Designing a nanobody against a phage tail assembly protein

The target, a phage tail assembly protein: MIVTLTKEITVGGEKVKELTIRAPEYDEIAKFGMPFSYSDHGSAKIDMSCTLAYLPVLADIPPSSAKQLLPKDLVTISMQIVGFFTASEVSVS

The starting nanobody, numbered sequentially along its chain: QVQLQESGGGLVQAGGSLRLSCAASGGIFSLYAMGWFRQAPGKEREFVAASNDDGGGTYYADSVRGRFTISRDNAKNTVYLEMNSLKPEDTAVYYCAAAHLRRDEYGKEYVELFWGQGTQVTVSS

Modelled complex:
């Protein structure tokens, strides 16, 4: 999945405006946990610290580069990360 | 709390096109990232597309990239999904989604994601 950023970030001394984000592997899910929980009215709450924990490994960037992202880009990335967990096969859970 | 109402779903032949609309009310629309998820019968809800709060950043699932286009009109509090080259695999209930950054009472940041009621899209071969 390719993500176009609102603002460039620096990765390894280079300016980057696109990230390639992959689905998490089972050992990564075991390590970082479920990124969201449901509220009383069925909305999802996504912990920003969990998004920032997943993102360096899913996008292959240093944590310091992930911290350069604008909040608006982190919101849309969080929506996409939720999609990886809601698209899982029922038999795999 | 934001309320979302989808429209524009229907029956279309493979290779056809549809445009979905989602009207938002009950919040400040310009604070929300807007998007679309879909759910086929017997499957989990999957991400389709998202637009950041000003429309400058757009994001697509790989299965729809190049065929679907998300756009938004902040003056009308509306997000759109233009669907082209539709396939039977695109058959699903399409849900509008809105997300915004929140803080809890201790200052901890989280993203809250809301879904609408859904609109059925059926693609026949």

All structures and effects on binding described here are computed predictions that have not been tested by experiment.

Round 1. The change L113M, in CDR3, left predicted affinity about the same. Like leucine, methionine made a backbone hydrogen bond with A44 in a target strand and rested against M79 and V82 in a target helix. This hydrophobic patch apparently accepted either side chain, and the starting design remained the running best.

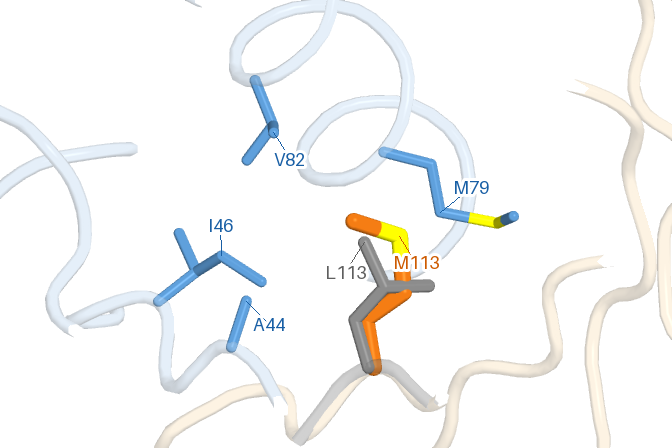
L113M beside target A44, I46, M79 and V82, with the old side chain in gray, the new one in orange and the target's residues in blue. In every panel, a dashed line is a polar contact in that particular model; a bond that most other predictions lack is treated as absent in the text.

Round 2. With A99Q, at the base of CDR3, the design was less likely to bind, by the model. Alanine had set its methyl group against target M79, whereas the glutamine variant could not be placed reliably on the target. A longer, polar side chain may have been hard to fit against that methionine. Alanine stayed.

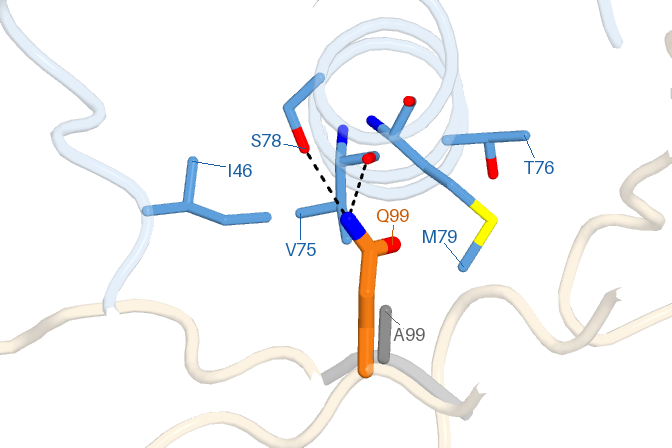
A99Q with target V75, T76, S78 and M79.

Round 3. Y59V, in CDR2, raised predicted affinity. Tyrosine had lain against target T76 and hydrogen-bonded to the backbone of target T4, while valine touched target V3 instead. Elsewhere, binder T58 formed a backbone-to-backbone hydrogen bond with target T4, binder D62 bonded to the backbone of target M1, and framework F47 reached target M79. The smaller side chain probably let the nanobody settle against the target's first strand. This variant became the running best.

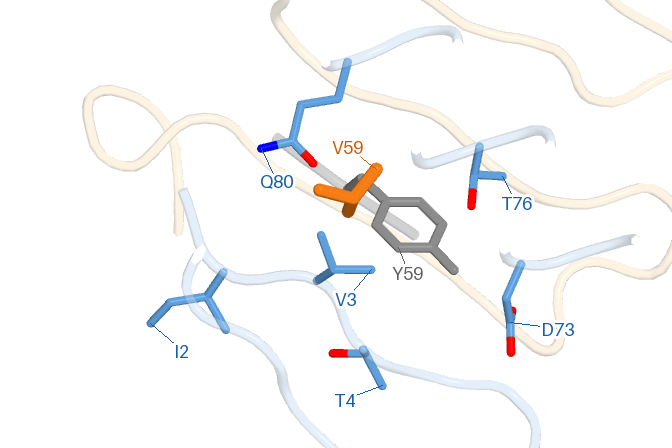
Y59V with target V3, T4, T76 and Q80.

Round 4. The modelled interface deteriorated with V59F at the same position. Phenylalanine kept the contact with target V3 and added T4 and T76, but binder T58 lost its backbone bond and binder F47 lost its contact with target M79. The ring seemed to gain its own contacts at its neighbours' expense, and valine was retained.

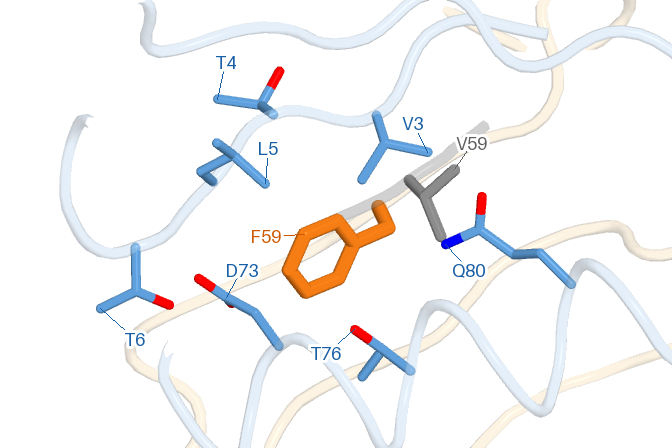
V59F with target V3, T4, T6 and T76.

Round 5. N52T, also in CDR2, was superior by the score. Asparagine had hydrogen-bonded to target T6 and touched target K72. Threonine gave up the bond but packed against both residues, and framework R45 gained a contact with target V90. A compact, branched side chain may have fitted this spot better, and N52T joined the running best.

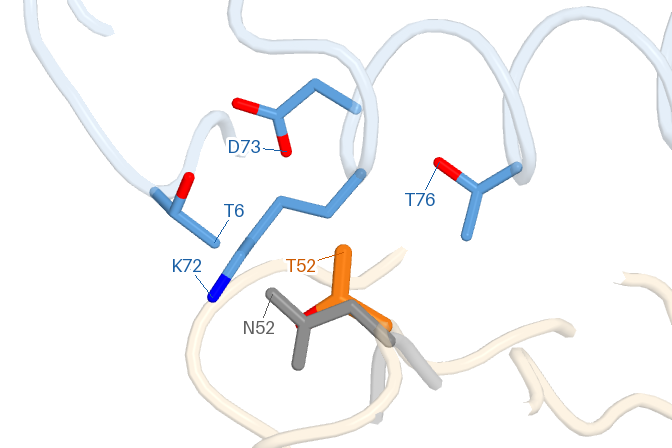
N52T among target T6, K72, D73 and T76.

Round 6. Four changes were made together, D53S in CDR2 and L101W, Y110F and L113M in CDR3, and predicted affinity rose. Serine gave up a salt bridge with target K72. Where leucine 101 had only grazed the target, tryptophan covered its M48, P71, L74 and V75. F110 lay against target K45 as tyrosine had, and M113 kept its backbone bond and its contact with target M79 while adding packing against A44 and V82. Binder V111 traded target S78 for M48, binder D54 packed against target K72, and binder R45 lost target V90. The tryptophan's broad hydrophobic contact was a plausible source of the gain, but no single change could be credited. All four were carried forward.

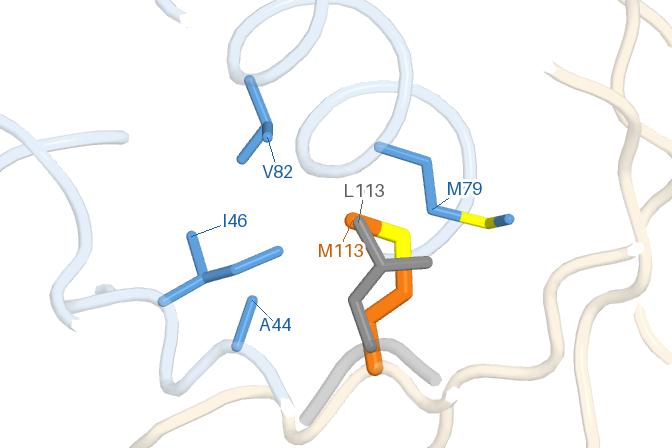
L113M with target A44, I46, M79 and V82.

Round 7. D54S, in CDR2, made no appreciable difference to the score. Aspartate had packed against target K72 and formed a salt bridge with it. Serine merely brushed target T6 and K72, and binder T52 lost its packing against T6. The charge pair seemed to be worth little, as is common where water competes for both partners. The running best kept D54.

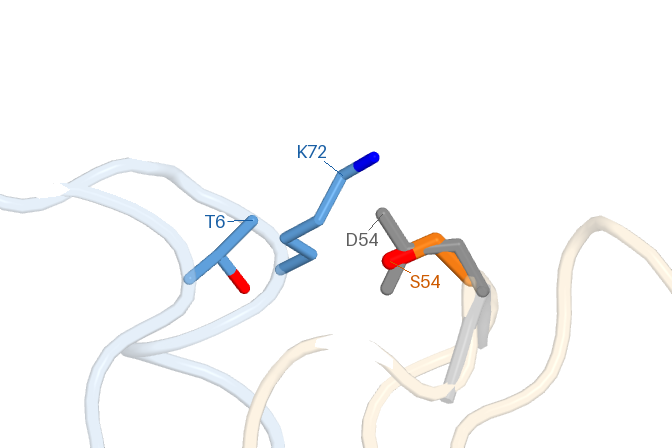
D54S near target T6 and K72.

Round 8. Predicted affinity fell with G57S, in CDR2. Glycine had made only faint contact with target T4, L5, T6 and D73. Serine hydrogen-bonded to the backbone of T4 and pressed against T6, but binder T52 lost its own contact with that threonine. Even a small side chain may have crowded this spot or restricted the loop's backbone, and glycine was kept.

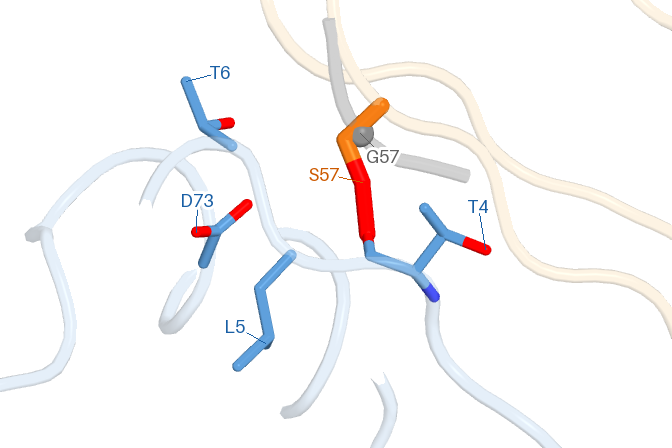
G57S with target T4, L5, T6 and D73.

Round 9. E112F, in CDR3, made the design far less likely to bind, by the model. Glutamate had rested against target S43 and hydrogen-bonded to it, and the phenylalanine variant had no dependable binding position. The ring could not make that bond and may have disturbed the backbone pairing of its neighbours V111 and M113 with the target's strand. The change was discarded.

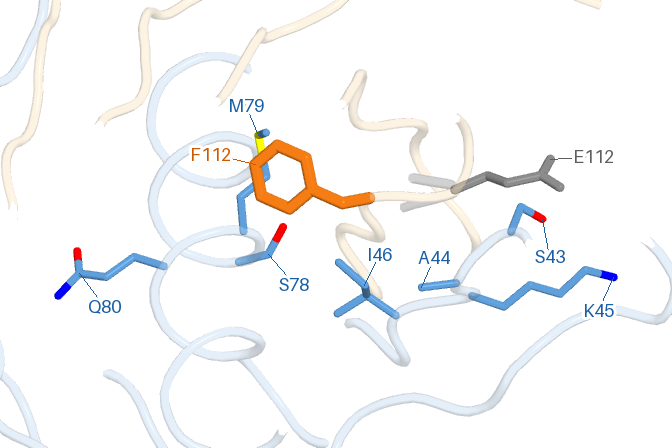
E112F, laid onto the earlier design's pose, with target S43, A44, K45 and I46.

Round 10. The modelled interface improved with E109P, in CDR3. Glutamate had been in marginal contact with target I46 and M48, and proline only skimmed M48, so local contacts did not explain the result. Binder W101, however, gained a hydrogen bond to the backbone of target P71. Proline restricts backbone rotation and may have held the loop in a favourable shape. This design became the running best.

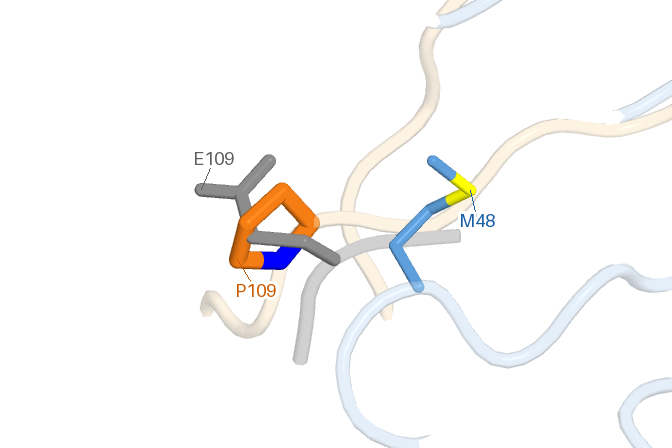
E109P near target M48.

Round 11. The combination of L31D in CDR1, V59Y in CDR2, and F110Y and E112D in CDR3 was inferior by the score. Position 31 made no lasting target contact as either residue. Tyrosine 59 kept target V3, exchanged M1 and Q80 for T76 and I77, and hydrogen-bonded to D73. Y110 still lay against target K45, and D112 kept the bond to target S43 without the packing. A few contacts were also gained elsewhere, so the contacts offered no clear cause. Rounds 3 and 4 cast suspicion on the ring at 59, though it was not isolated here. None of the four was kept.

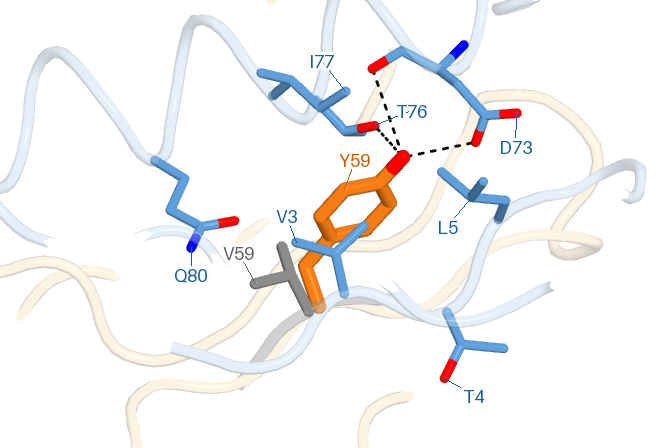
V59Y with target V3, D73, T76, I77 and Q80.

Round 12. Predicted affinity was lower with W101E, in CDR3. Tryptophan had covered target M48, P71, L74 and V75 and bonded to the backbone of P71, whereas glutamate reached only M48. New contacts from binder P109, V111 and E112 did not make up the loss. This nonpolar patch appeared to need a large hydrophobic partner rather than a charge, and W101 stayed.

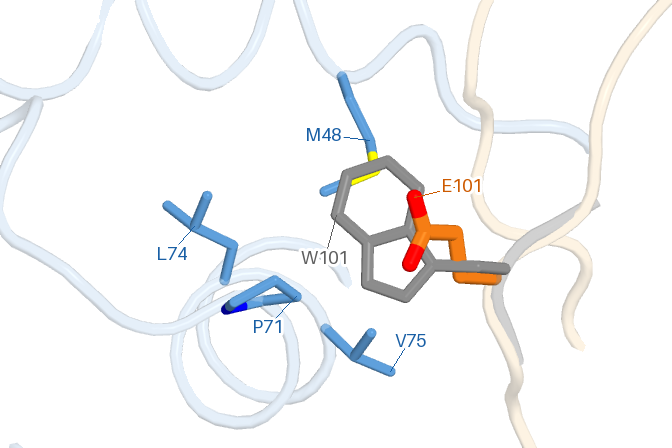
W101E with target M48, P71, L74 and V75.

Round 13. S51D, in CDR2, left the modelled interface about as good as before. Both serine and aspartate made only glancing contact with target T76, which probably explained why the added charge mattered so little. The running best was unchanged.

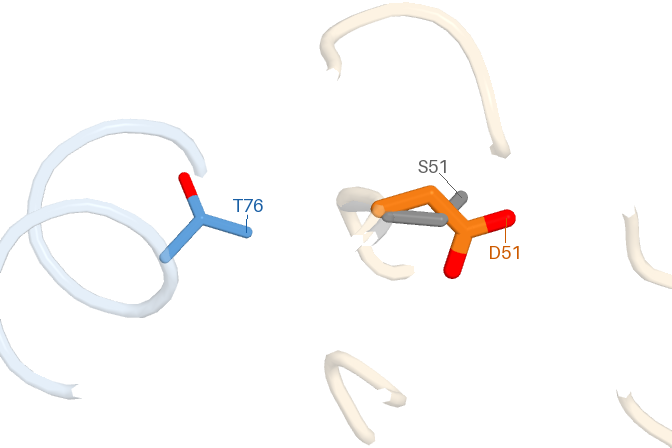
S51D near target T76.

Round 14. With T52D, in CDR2, predicted affinity fell. Threonine had by now nestled among target T6, K72, D73 and T76. Aspartate hydrogen-bonded to T6 and still touched K72, but it brought a negative charge close to D73, and binder D54 lost its packing against target K72. Repulsion and reduced packing probably outweighed the new bond, so threonine was retained.

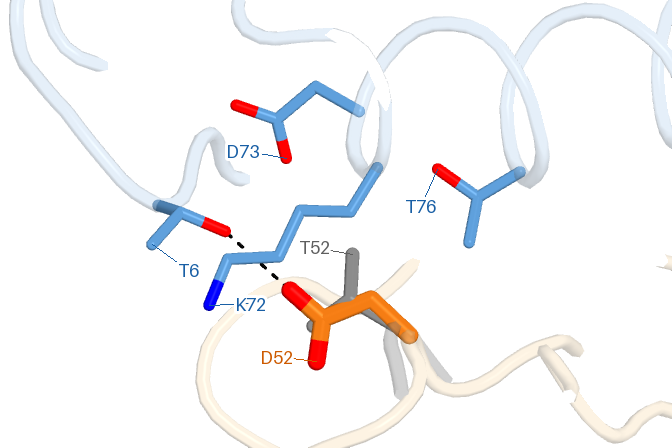
T52D among target T6, K72, D73 and T76.

Round 15. Tried alone, the CDR3 change E112D scored about level with the running best. The shorter aspartate no longer packed against target S43 but preserved the hydrogen bond. Binder M113 gained target I46, while binder V59 lost target M1. Set beside round 9, this suggested that a polar partner for S43 mattered more than its length. E112 remained.

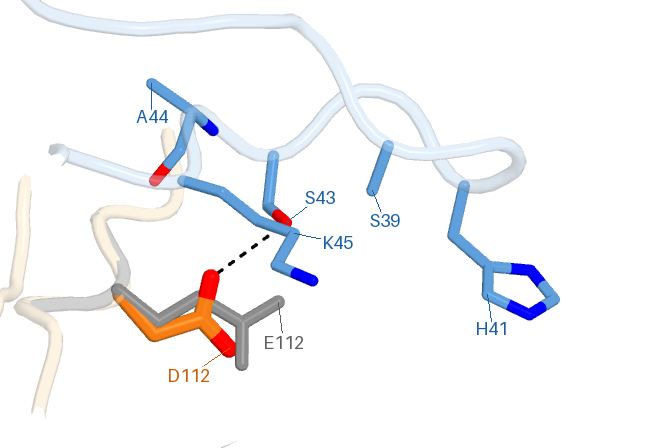
E112D with target S43, A44 and K45.

Round 16. Predicted affinity held steady with F110Y, in CDR3. Either ring lay against target K45, whose long side chain offers a nonpolar surface, and the hydroxyl added no new contact. With this change and E112D each neutral alone, the loss in round 11 more plausibly came from V59Y, L31D or the combination. Phenylalanine was kept.

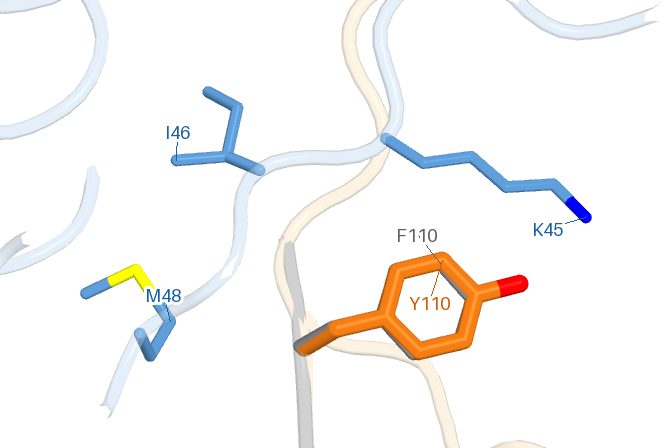
F110Y with target K45, I46 and M48.

Round 17. After D54N, in CDR2, the design was about as likely to bind as before, by the model. Asparagine still packed against target K72 but could not form the salt bridge, and binder V59 lost its contact with target M1. As in round 7, the charge appeared dispensable. The running best stood.

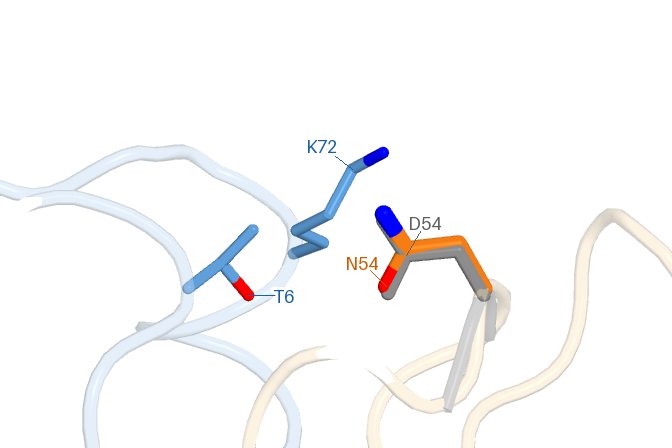
D54N near target T6 and K72.

Round 18. The modelled interface deteriorated when T52L in CDR2 was combined with K108Q, F110Y and F114Y in CDR3. Leucine kept target K72 and T76 but lost T6 and D73, and binder D54 no longer packed against target K72. Lysine 108 had been at the fringe of target D47 and S49, and glutamine made no consistent contact. The rings at 110 and 114 stayed against target K45 and S43, respectively. Poorer packing at 52 was a reasonable suspect, but the changes were not separated, and all four were dropped.

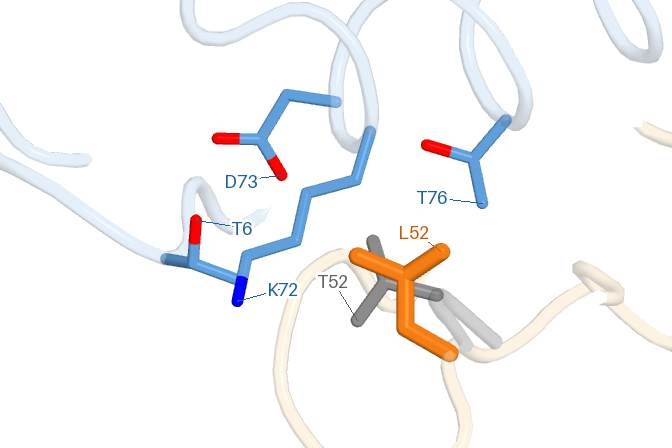
T52L among target T6, K72, D73 and T76.

The best design overall was that of round 10, carrying N52T, D53S, Y59V, L101W, E109P, Y110F and L113M. It was far superior to the starting design by the score, and its interface was predicted with confidence.

The final sequence: QVQLQESGGGLVQAGGSLRLSCAASGGIFSLYAMGWFRQAPGKEREFVAASTSDGGGTVYADSVRGRFTISRDNAKNTVYLEMNSLKPEDTAVYYCAAAHWRRDEYGKPFVEMFWGQGTQVTVSS

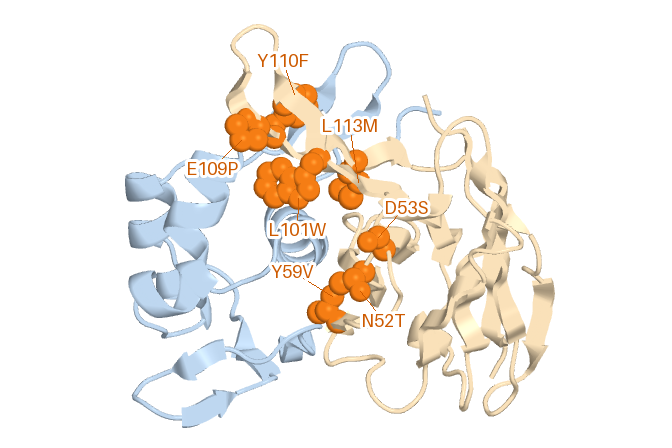
The whole final complex, with the target in pale blue, the binder in pale orange and the side chains that differ from the start as orange spheres.

Against this target, the predictions favored a CDR3 that paired with a strand and covered the adjoining hydrophobic surface. Binder V111 and M113 made backbone bonds to target I46 and A44, with glutamate or aspartate at 112 bonding to target S43. The favored side chains were tryptophan at 101 over target M48, P71, L74 and V75, a small alanine at 99 against target M79, and proline at 109. Either leucine or methionine served at 113, and either phenylalanine or tyrosine at 110.

In CDR2, the predictions favored compact residues: threonine at 52, glycine at 57 and valine at 59, alongside a backbone bond from binder T58 to target T4. Framework F47 lay against target M1, M79 and Q80, while the salt bridge from binder D54 to target K72 counted for little. The choices to avoid, by the model, were an aromatic ring at 59 or 112, a negative charge at 52 or 101, glutamine at 99 and serine at 57, even where they supplied an extra contact or hydrogen bond.